# Side-chain swaps in a minibinder against a cyclic nucleotide-binding domain-containing protein

The target is a cyclic nucleotide-binding domain-containing protein from Alphaproteobacteria.

Target sequence: MIAIMSDLLFERFLELAEREQSLPAGSALFRMDDPVLSLFLVIAGELRLVRALPDGFLLTLQRAGSASILAEASLFADRYHCDALAGEESIVRAVPITRAMAVLENDRALASALLRHLAGEVHRTRTRAEILSLKSVAARVSAWIACNGGVLPPKGRWHHVASEIAVTPEAFYRELARRR

Starting binder sequence: MASFIEIQQEQNKQIARWLRRMLRKIDEEEKQREADGDDDDERRREDRELREQIMKFLALLGR

The predicted pose of the binder on its target:
């Protein structure tokens, strides 16, 4: 369970976090090229890390719901490489990068948890890149299904999958209908 | 697409630098414990496991 491994990181980072910050639906927590000073913990709601592709498609890189860590890769960058947008009214707490790094350097179990998390992200990113290299909607849908245990998310979440593989919701729905 | 790859590669370099600092810190702390005569089997196991994880991650990144 990915959530179990995030619990250790989340709880330790929560001890370092600043006061709560409210975000209206649709607002940005940070934008690409803003200087990195913090990572964030999602207390309530949902945030998405997004990046515009050259054709204007908004690719979802990460979704973070309640009790999730957002932008942990920012520990290792000077500037954010994407926008963070609130998908609904949300509450977050910032964790200063310097505090997070100090704790990581002095806690073996926490460092181990971060490494396991980062390795999972590397594998997911590589899988995403392979899917995006496929040219047809049918091929991308098949590849996503194969990489996700042969099971699709609940129907109300299908637009999230479409965003992850850079196809329109309409094309995604049409492809699934063809496979009946 | 080229800038996406370049950003990822720079981030990987920074992660690798941090992990190598961690390895040096583990080695230094082990030396200090040996010099102090501190025999801590659990700490030794934890250090070995973390060192192995770091090495696996560096290999995953090709570094």
């Amino acid at each position: 369970m990915i959530a179990i491994m995030s619990d250790l990181l989340f709880e330790r980072f929560l001890e370092l976090a600043e006061r709560e910050q409210s975000l209206p639906a649709g607002s940005a927590l940070f934008r690409m090229d803003d200087p990195v000073l913090s990572l964030f913990l999602v207390i309530a709601g949902e945030l998405r890390l997004v990046r515009a592709l050259p054709d204007g498609f908004l690719l979802t890189l990460q979704r973070a719901g309640s009790a999730s860590i957002l932008a942990e890769a920012s520990l290792f960058a000077d500037r954010y490489h994407c926008d963070a947008l609130a998908g609904e009214e949300s509450i977050v707490r910032a964790v200063p990068i310097t505090r997070a790094m100090a704790v990581l350097e002095n806690d073996r179990a926490l460092a181990s948890a971060l490494l396991r998390h980062l390795a999972g992200e590397v594998h997911r990113t590589r899988t995403r890149a392979e899917i995006l290299s496929l040219k047809s909607v049918a091929a991308r849908v098949s590849a996503w299904i194969a990489c996700n245990g042969g099971v699709l998310p609940p129907k109300g979440r299908w637009h999230h999958v479409a965003s992850e593989i850079a196809v329109t919701p309409e094309a995604f729905y049409r492809e699934l209908a063809r496979r009946r | 697409m080229a800038s996406f790859i370049e950003i990822q590669q720079e981030q990987n370099k920074q992660i690798a630098r941090w992990l190598r600092r961690m390895l040096r810190k583990i080695d230094e702390e082990e030396k200090q414990r040996e010099a102090d005569g501190d025999d801590d089997d659990e700490r030794r196991r934890e250090d070995r496991e973390l060192r192995e994880q770091i090495m696996k991650f560096l290999a995953l990144l090709g570094r």

All structures and outcomes here are computed predictions, not laboratory measurements.

1. Introducing M1H, F4L, I7Q and D47N into the starting design shifts predicted binding favorably. At the binder's tip, His1 reaches target Leu132. In its first helix, Leu4 grazes target Arg51, Leu59, Leu61 and Leu132, where phenylalanine grazed only Arg51, and Gln7 adds a hydrogen bond to the existing contact with target His81. In its second helix, Asn47 trades a salt bridge to target Arg108 for a hydrogen bond. No swap can be credited alone, and all four are carried forward.

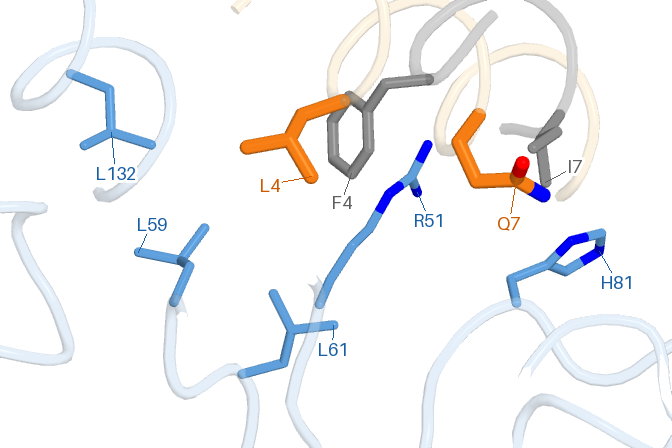
F4L and I7Q near target Arg51, Leu59, Leu61, His81 and Leu132, with old side chains gray, new ones orange and target residues blue. Dashes in these pictures mark polar contacts in a single prediction; the description keeps to bonds found in a majority of the models.

2. The candidate with W18Y, R43D, E46W and L60Q is predicted to be a far worse binder than the best design so far. It yields no reliable complex, so only the old contacts can be read. Binder Trp18, in the first helix, lay against target Phe76, Met101 and Leu114 and hydrogen-bonded to Glu105. In the second helix, Arg43 and Glu46 flanked target Arg108, while Leu60 covered target Ala119 and Val122. Shrinking the ring and making the leucine polar may both cost hydrophobic contact.

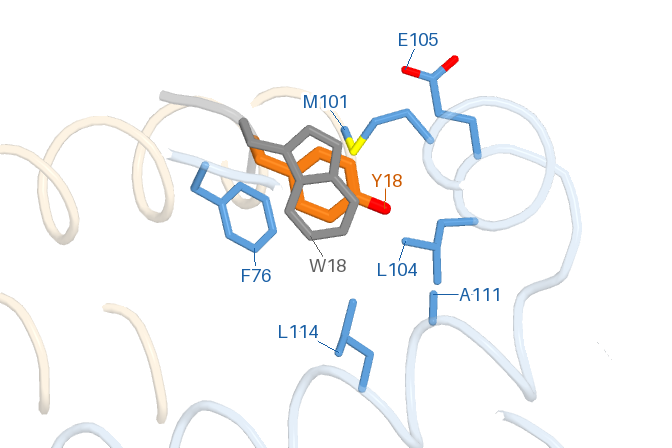
W18Y with target Phe76, Met101, Glu105 and Leu114.

3. The I26L and L60F candidate is expected to bind worse. Binder Leu26, in the first helix, sits closer against target Arg108, and Phe60 adds target His123 to the leucine's contacts. Elsewhere, binder Trp18 loses its hydrogen bond to target Glu105 and Met22 loses contact with that glutamate. The extra bulk may alter how the binder sits, and neither swap is kept.

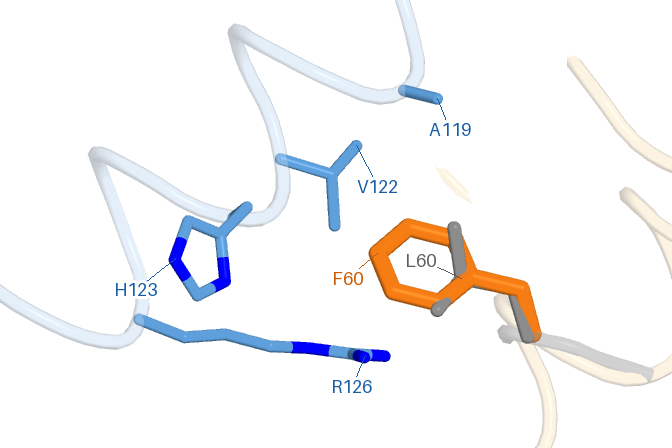
L60F with target Ala119, Val122, His123 and Arg126.

4. With Q11A, I26M, F57H and L61E, the modelled binder holds the target much less firmly. No dependable arrangement emerges. Binder Gln11, Ile26 and Leu61 made only light contacts, but Phe57, in the second helix, rested on target Leu115, Leu118 and Ala119. A smaller, polar histidine is a plausible mismatch for that nonpolar surface, although the other swaps may contribute.

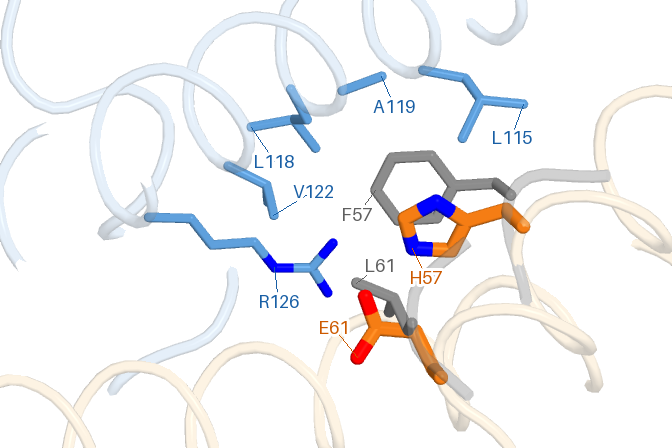
F57H and L61E with target Leu115, Leu118, Ala119, Val122 and Arg126.

5. For K25M, the prediction is that binding holds steady. Binder Lys25, in the first helix, formed a salt bridge with target Glu105, and methionine simply lies against that residue. The charge pair appears dispensable, perhaps because water competes for it. Lysine stays.

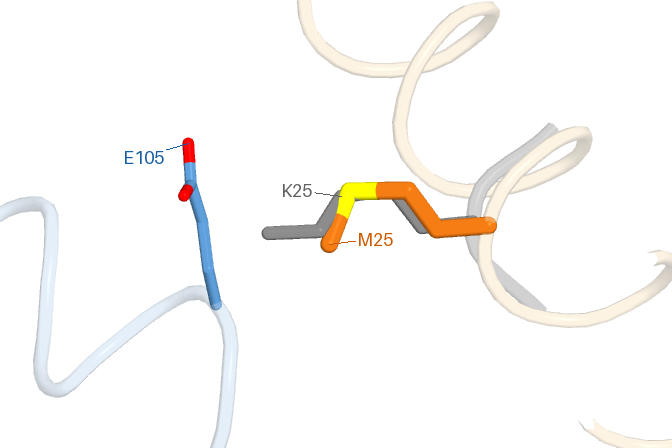
K25M beside target Glu105.

6. A candidate bearing Q7L, R21K, I26V and Q53A is predicted to associate about as readily as the best design so far. Binder Leu7 still meets target His81 without hydrogen bonding, Lys21 preserves the salt bridge to target Glu105, and Val26 remains marginal to target Arg108. In the second helix, Ala53 gives up the hydrogen bond to target Ser112 and only brushes Ser112 and Leu115. The lost bonds seem inexpensive or offset, and the set is not adopted.

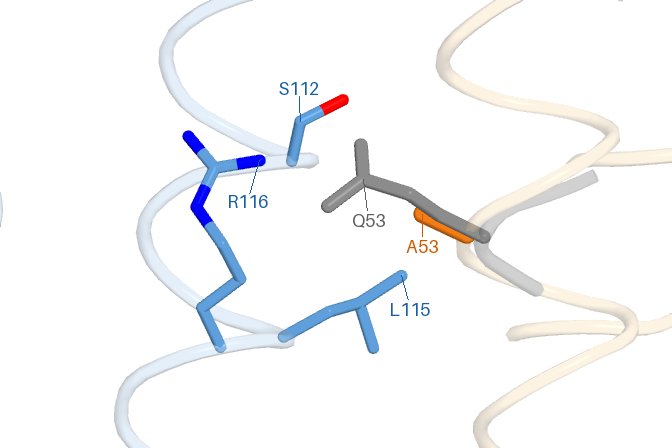
Q53A with target Ser112, Leu115 and Arg116.

7. R43E, placed in the best design so far, shifts predicted binding unfavorably. Binder Arg43 lay against target Arg108 despite their like charges, and glutamate replaces this with a salt bridge. However, the binder's Trp18 hydrogen bond, Met22 contact and Lys25 salt bridge to target Glu105 all disappear. An attractive local pairing may therefore come at the expense of the wider fit. Arginine stays.

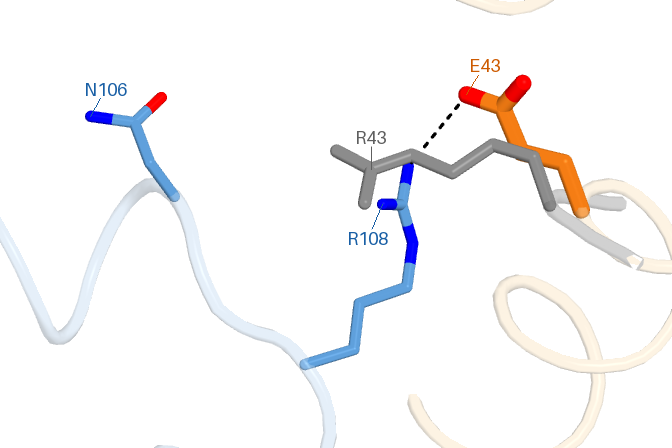
R43E with target Asn106 and Arg108.

8. The candidate with Q7L, Q14H, L19E and L61F is computed to be about as good a binder as the best design so far. Binder Leu7 again forgoes the hydrogen bond to target His81, while His14 gains one to the backbone of target Phe76. Glu19 keeps the leucine's contact with target Leu115, and Phe61 settles against target Val122. Binder Gln8 and Trp18 lose hydrogen bonds to target Thr125 and Glu105, respectively. Gains and losses may cancel, and nothing is carried forward.

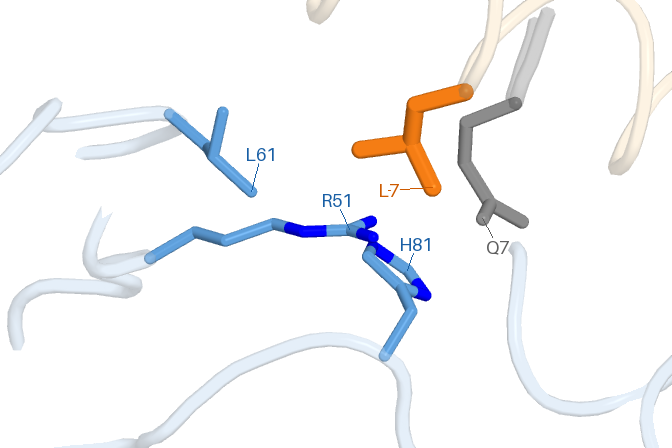
Q7L with target Arg51, Leu61 and His81.

9. The W18N and I54W candidate is predicted to bind far worse. The complex cannot be placed with any certainty. Asparagine removes the broad ring that binder Trp18 laid over target Phe76, Met101 and Leu114, while position 54 in the second helix, previously just grazing target Leu115, becomes much bulkier. Together with candidate 2, this suggests that Trp18 matters, though crowding at 54 could also be responsible.

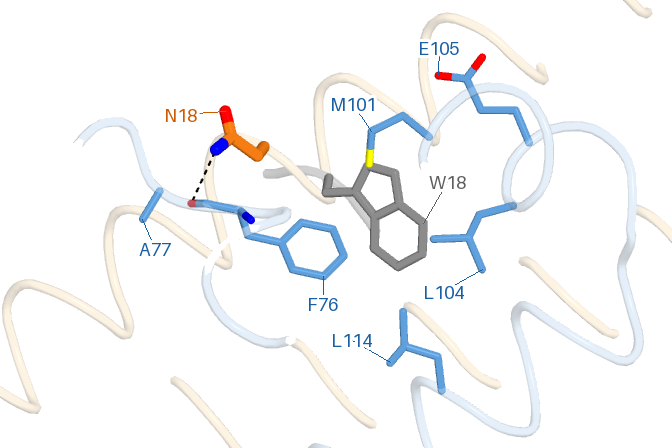
W18N with target Phe76, Met101, Leu104, Glu105 and Leu114.

10. With L4T, Q7A, I26V and F57I, the binder is expected to hold the target much less firmly. There is no trustworthy bound structure to inspect. Binder Leu4 and Gln7 had faced the target's strands and His81 loop, and Phe57 had covered target Leu115, Leu118 and Ala119. Since I26V was tolerated in candidate 6, suspicion falls on the others. Isoleucine is nonpolar but may not span the surface that phenylalanine did.

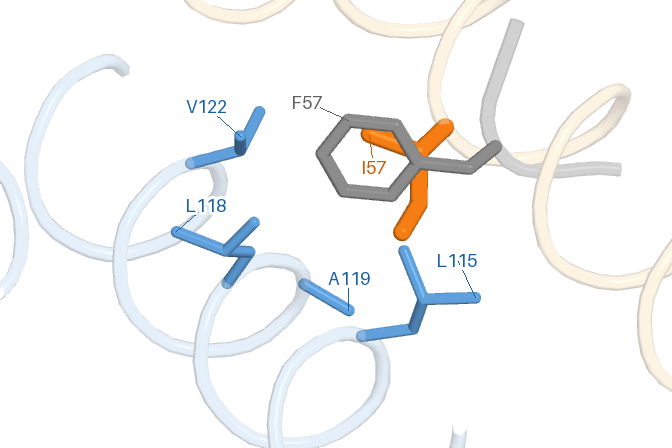
F57I with target Leu115, Leu118, Ala119 and Val122.

11. For L61I, the prediction is that binding improves. Near the end of the binder's second helix, leucine only skimmed target Val122 and Arg126. Isoleucine makes firm contact with Val122, as does binder Gln8 now. Branching closer to the backbone probably fits this spot better, and since the swap stands alone, the gain is its own. It is carried forward.

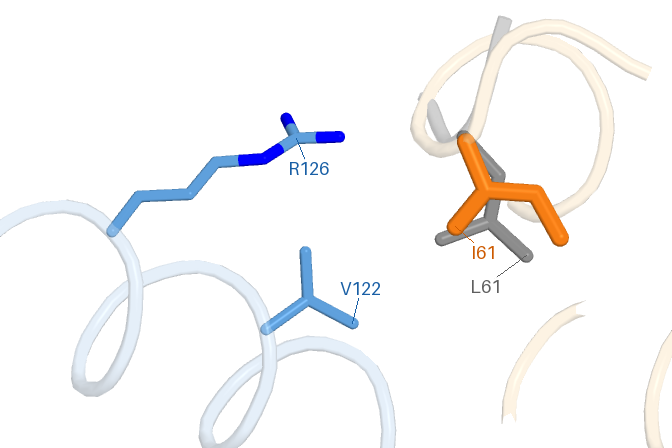
L61I with target Val122 and Arg126.

12. A candidate bearing L19A and Q53A is predicted to associate more readily than the best design so far. Binder Ala19 largely withdraws from target Leu115, while Ala53 loses the hydrogen bond to target Ser112 but nestles against Ser112 and Leu115. Binder Trp18 leaves target Leu104 and Glu105 for Ala111 and Leu115, and Ile26 closes on target Arg108. Smaller side chains may let the helices seat more closely. Q53A brought no net gain in candidate 6, so the credit belongs to the pair, and both are kept.

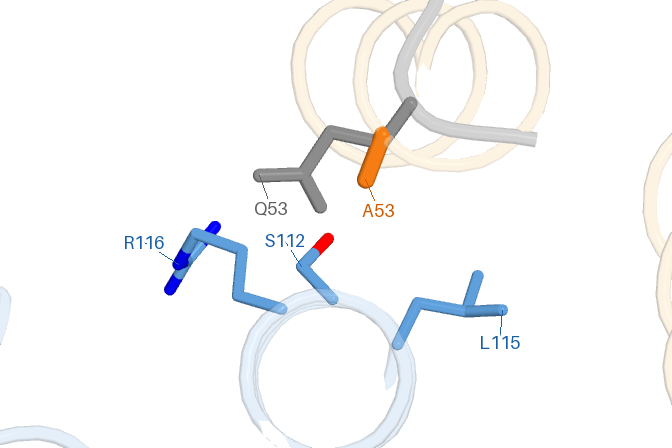
Q53A with target Ser112, Leu115 and Arg116.

13. K25I, placed in the best design so far, leaves predicted binding about where it was. Binder Lys25 by now only brushes target Glu105 and Arg108. Isoleucine rests against Glu105, but nonpolar contact with a charged side chain seems to earn little, and the swap is not kept.

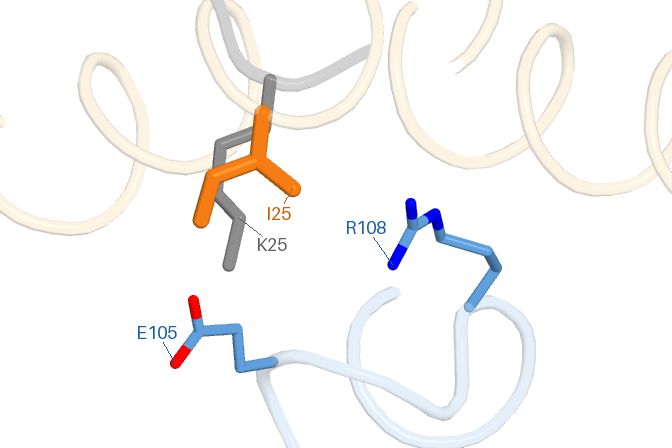
K25I with target Glu105 and Arg108.

14. The Q11E and K25E candidate is modelled to be about as good a binder as the best design so far. In the binder's first helix, Glu11 loses the hydrogen bond to the backbone of target Ala73, as expected when an amide donor becomes a carboxylate. Binder Gln8 gains one to the backbone of target Glu121, possibly compensating. Glu25 remains as loosely engaged as lysine. Neither swap is adopted.

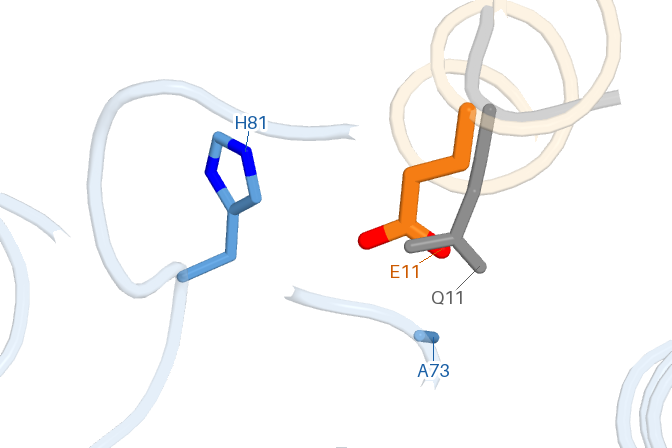
Q11E with target Ala73 and His81.

15. The candidate with I5M, K25R, R43D and I54L is predicted to bind worse. Binder Met5 adds target Thr125 to its contacts with Arg126 and Ala129, Arg25 hydrogen-bonds to the backbone of target Glu105, and Leu54 meets target Leu115 more fully. However, binder Asp43 and Ile26 no longer hold against target Arg108. Uncovering that arginine may outweigh the additions, though no swap is isolated, and all are set aside.

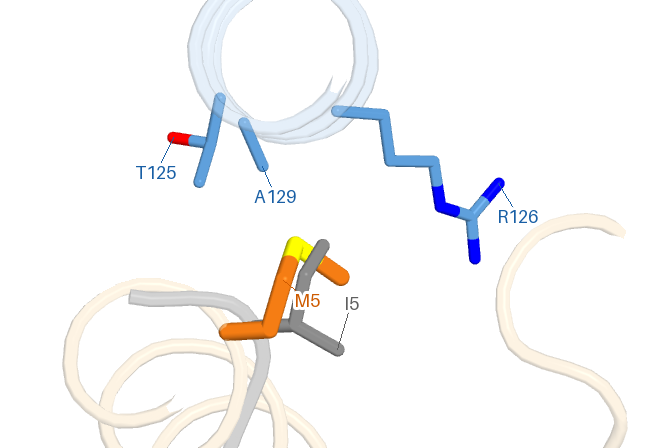
I5M with target Thr125, Arg126 and Ala129.

16. With I5V, L50N, I54M and I61L, the modelled binder holds the target less firmly. Binder Val5 falls away from target Arg126 and Ala129. In the second helix, Asn50 still meets target Arg108 and hydrogen-bonds to Ser112, but loses the leucine's close fit against Ala111 and Ser112. Met54 gains contact with target Leu115, while Leu61 undoes the favorable swap at target Val122. Binder Trp18 regains its hydrogen bond to target Glu105, apparently too little to repay the lost nonpolar contact. The set is dropped.

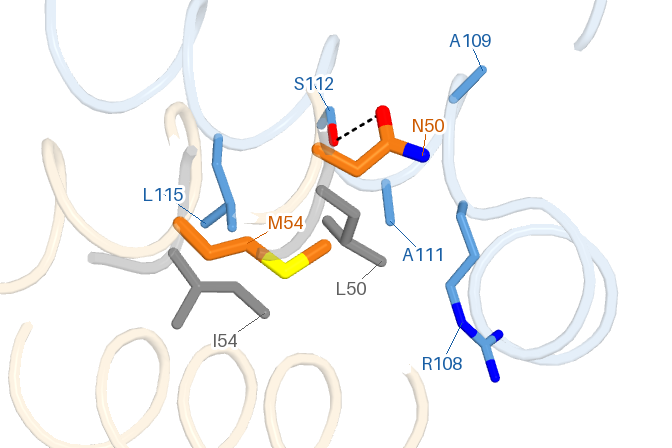
L50N and I54M with target Arg108, Ala111, Ser112 and Leu115.

17. For K25Y, the prediction is that binding holds steady. The tyrosine lies against target Glu105, which lysine only brushed. As with methionine and isoleucine, closer contact from this binder position brings no evident benefit, and lysine stays.

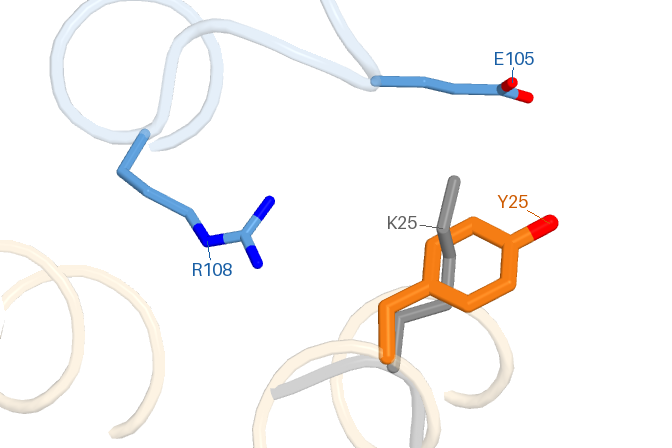
K25Y with target Glu105 and Arg108.

18. A candidate bearing R43A and L50E is predicted to associate far less readily than the best design so far. Binder Ala43 loses touch with target Arg108. Glu50 forms a salt bridge to that arginine but abandons target Ala111 and Ser112. The binder also loses contacts from Met22 to target Glu105, Glu46 to Arg108 and Ala53 to Leu115. As in candidate 7, a new charge pair seems a poor exchange for close fit, although the two swaps cannot be separated.

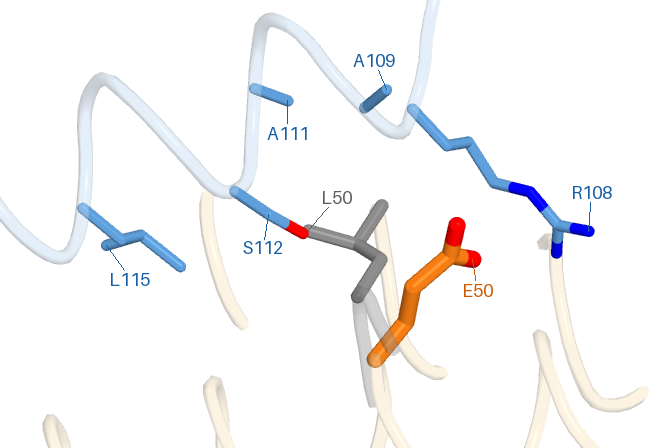
L50E with target Arg108, Ala111, Ser112 and Leu115.

The best design overall is candidate 12, which carries M1H, F4L, I7Q, L19A, D47N, Q53A and L61I. Its interface is confidently modelled, and it is predicted to bind far better than the starting design.

Final binder sequence: HASLIEQQQEQNKQIARWARRMLRKIDEEEKQREADGDDDDERRRENRELREAIMKFLALIGR

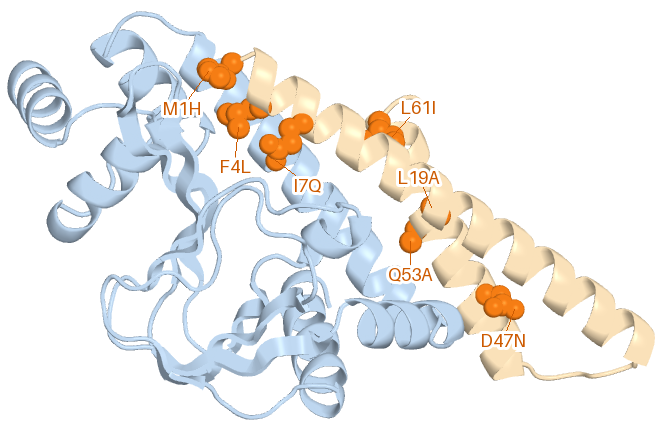
The final complex, with the target pale blue, the binder pale orange and side chains that differ from the start shown as orange spheres.

The predictions favor a binder that covers the target's nonpolar surface with well-fitted side chains. Binder Trp18 lies over target Phe76, Met101, Ala111 and Leu115, and Phe57 over target Leu115, Leu118, Ala119 and Val122. Both appear to need large aromatic rings, though neither was swapped alone. Around them, the favored binder residues are aliphatic: Ile5 at target Arg126 and Ala129, Leu50 at Ala111 and Ser112, Leu60 at Ala119 and Val122, and Ile61 at Val122. Alanines at binder positions 19 and 53, taken together, suit the space beside target Leu115.

Polar contacts complete the edges, with binder Gln7, Gln8 and Gln11 hydrogen-bonding to target Arg51, Thr125 and the Ala73 backbone, respectively. Target Arg108 is surrounded by binder Ile26, Glu29, Arg43, Glu46, Asn47 and Leu50, and the predictions favor keeping Arg43 despite its like charge. Binder position 25 accepts varied chemistry without gain. The changes to avoid are shrinking the aromatic anchors, making binder positions 50, 57 or 60 polar, and adding a salt bridge to target Arg108 at the cost of the surrounding fit.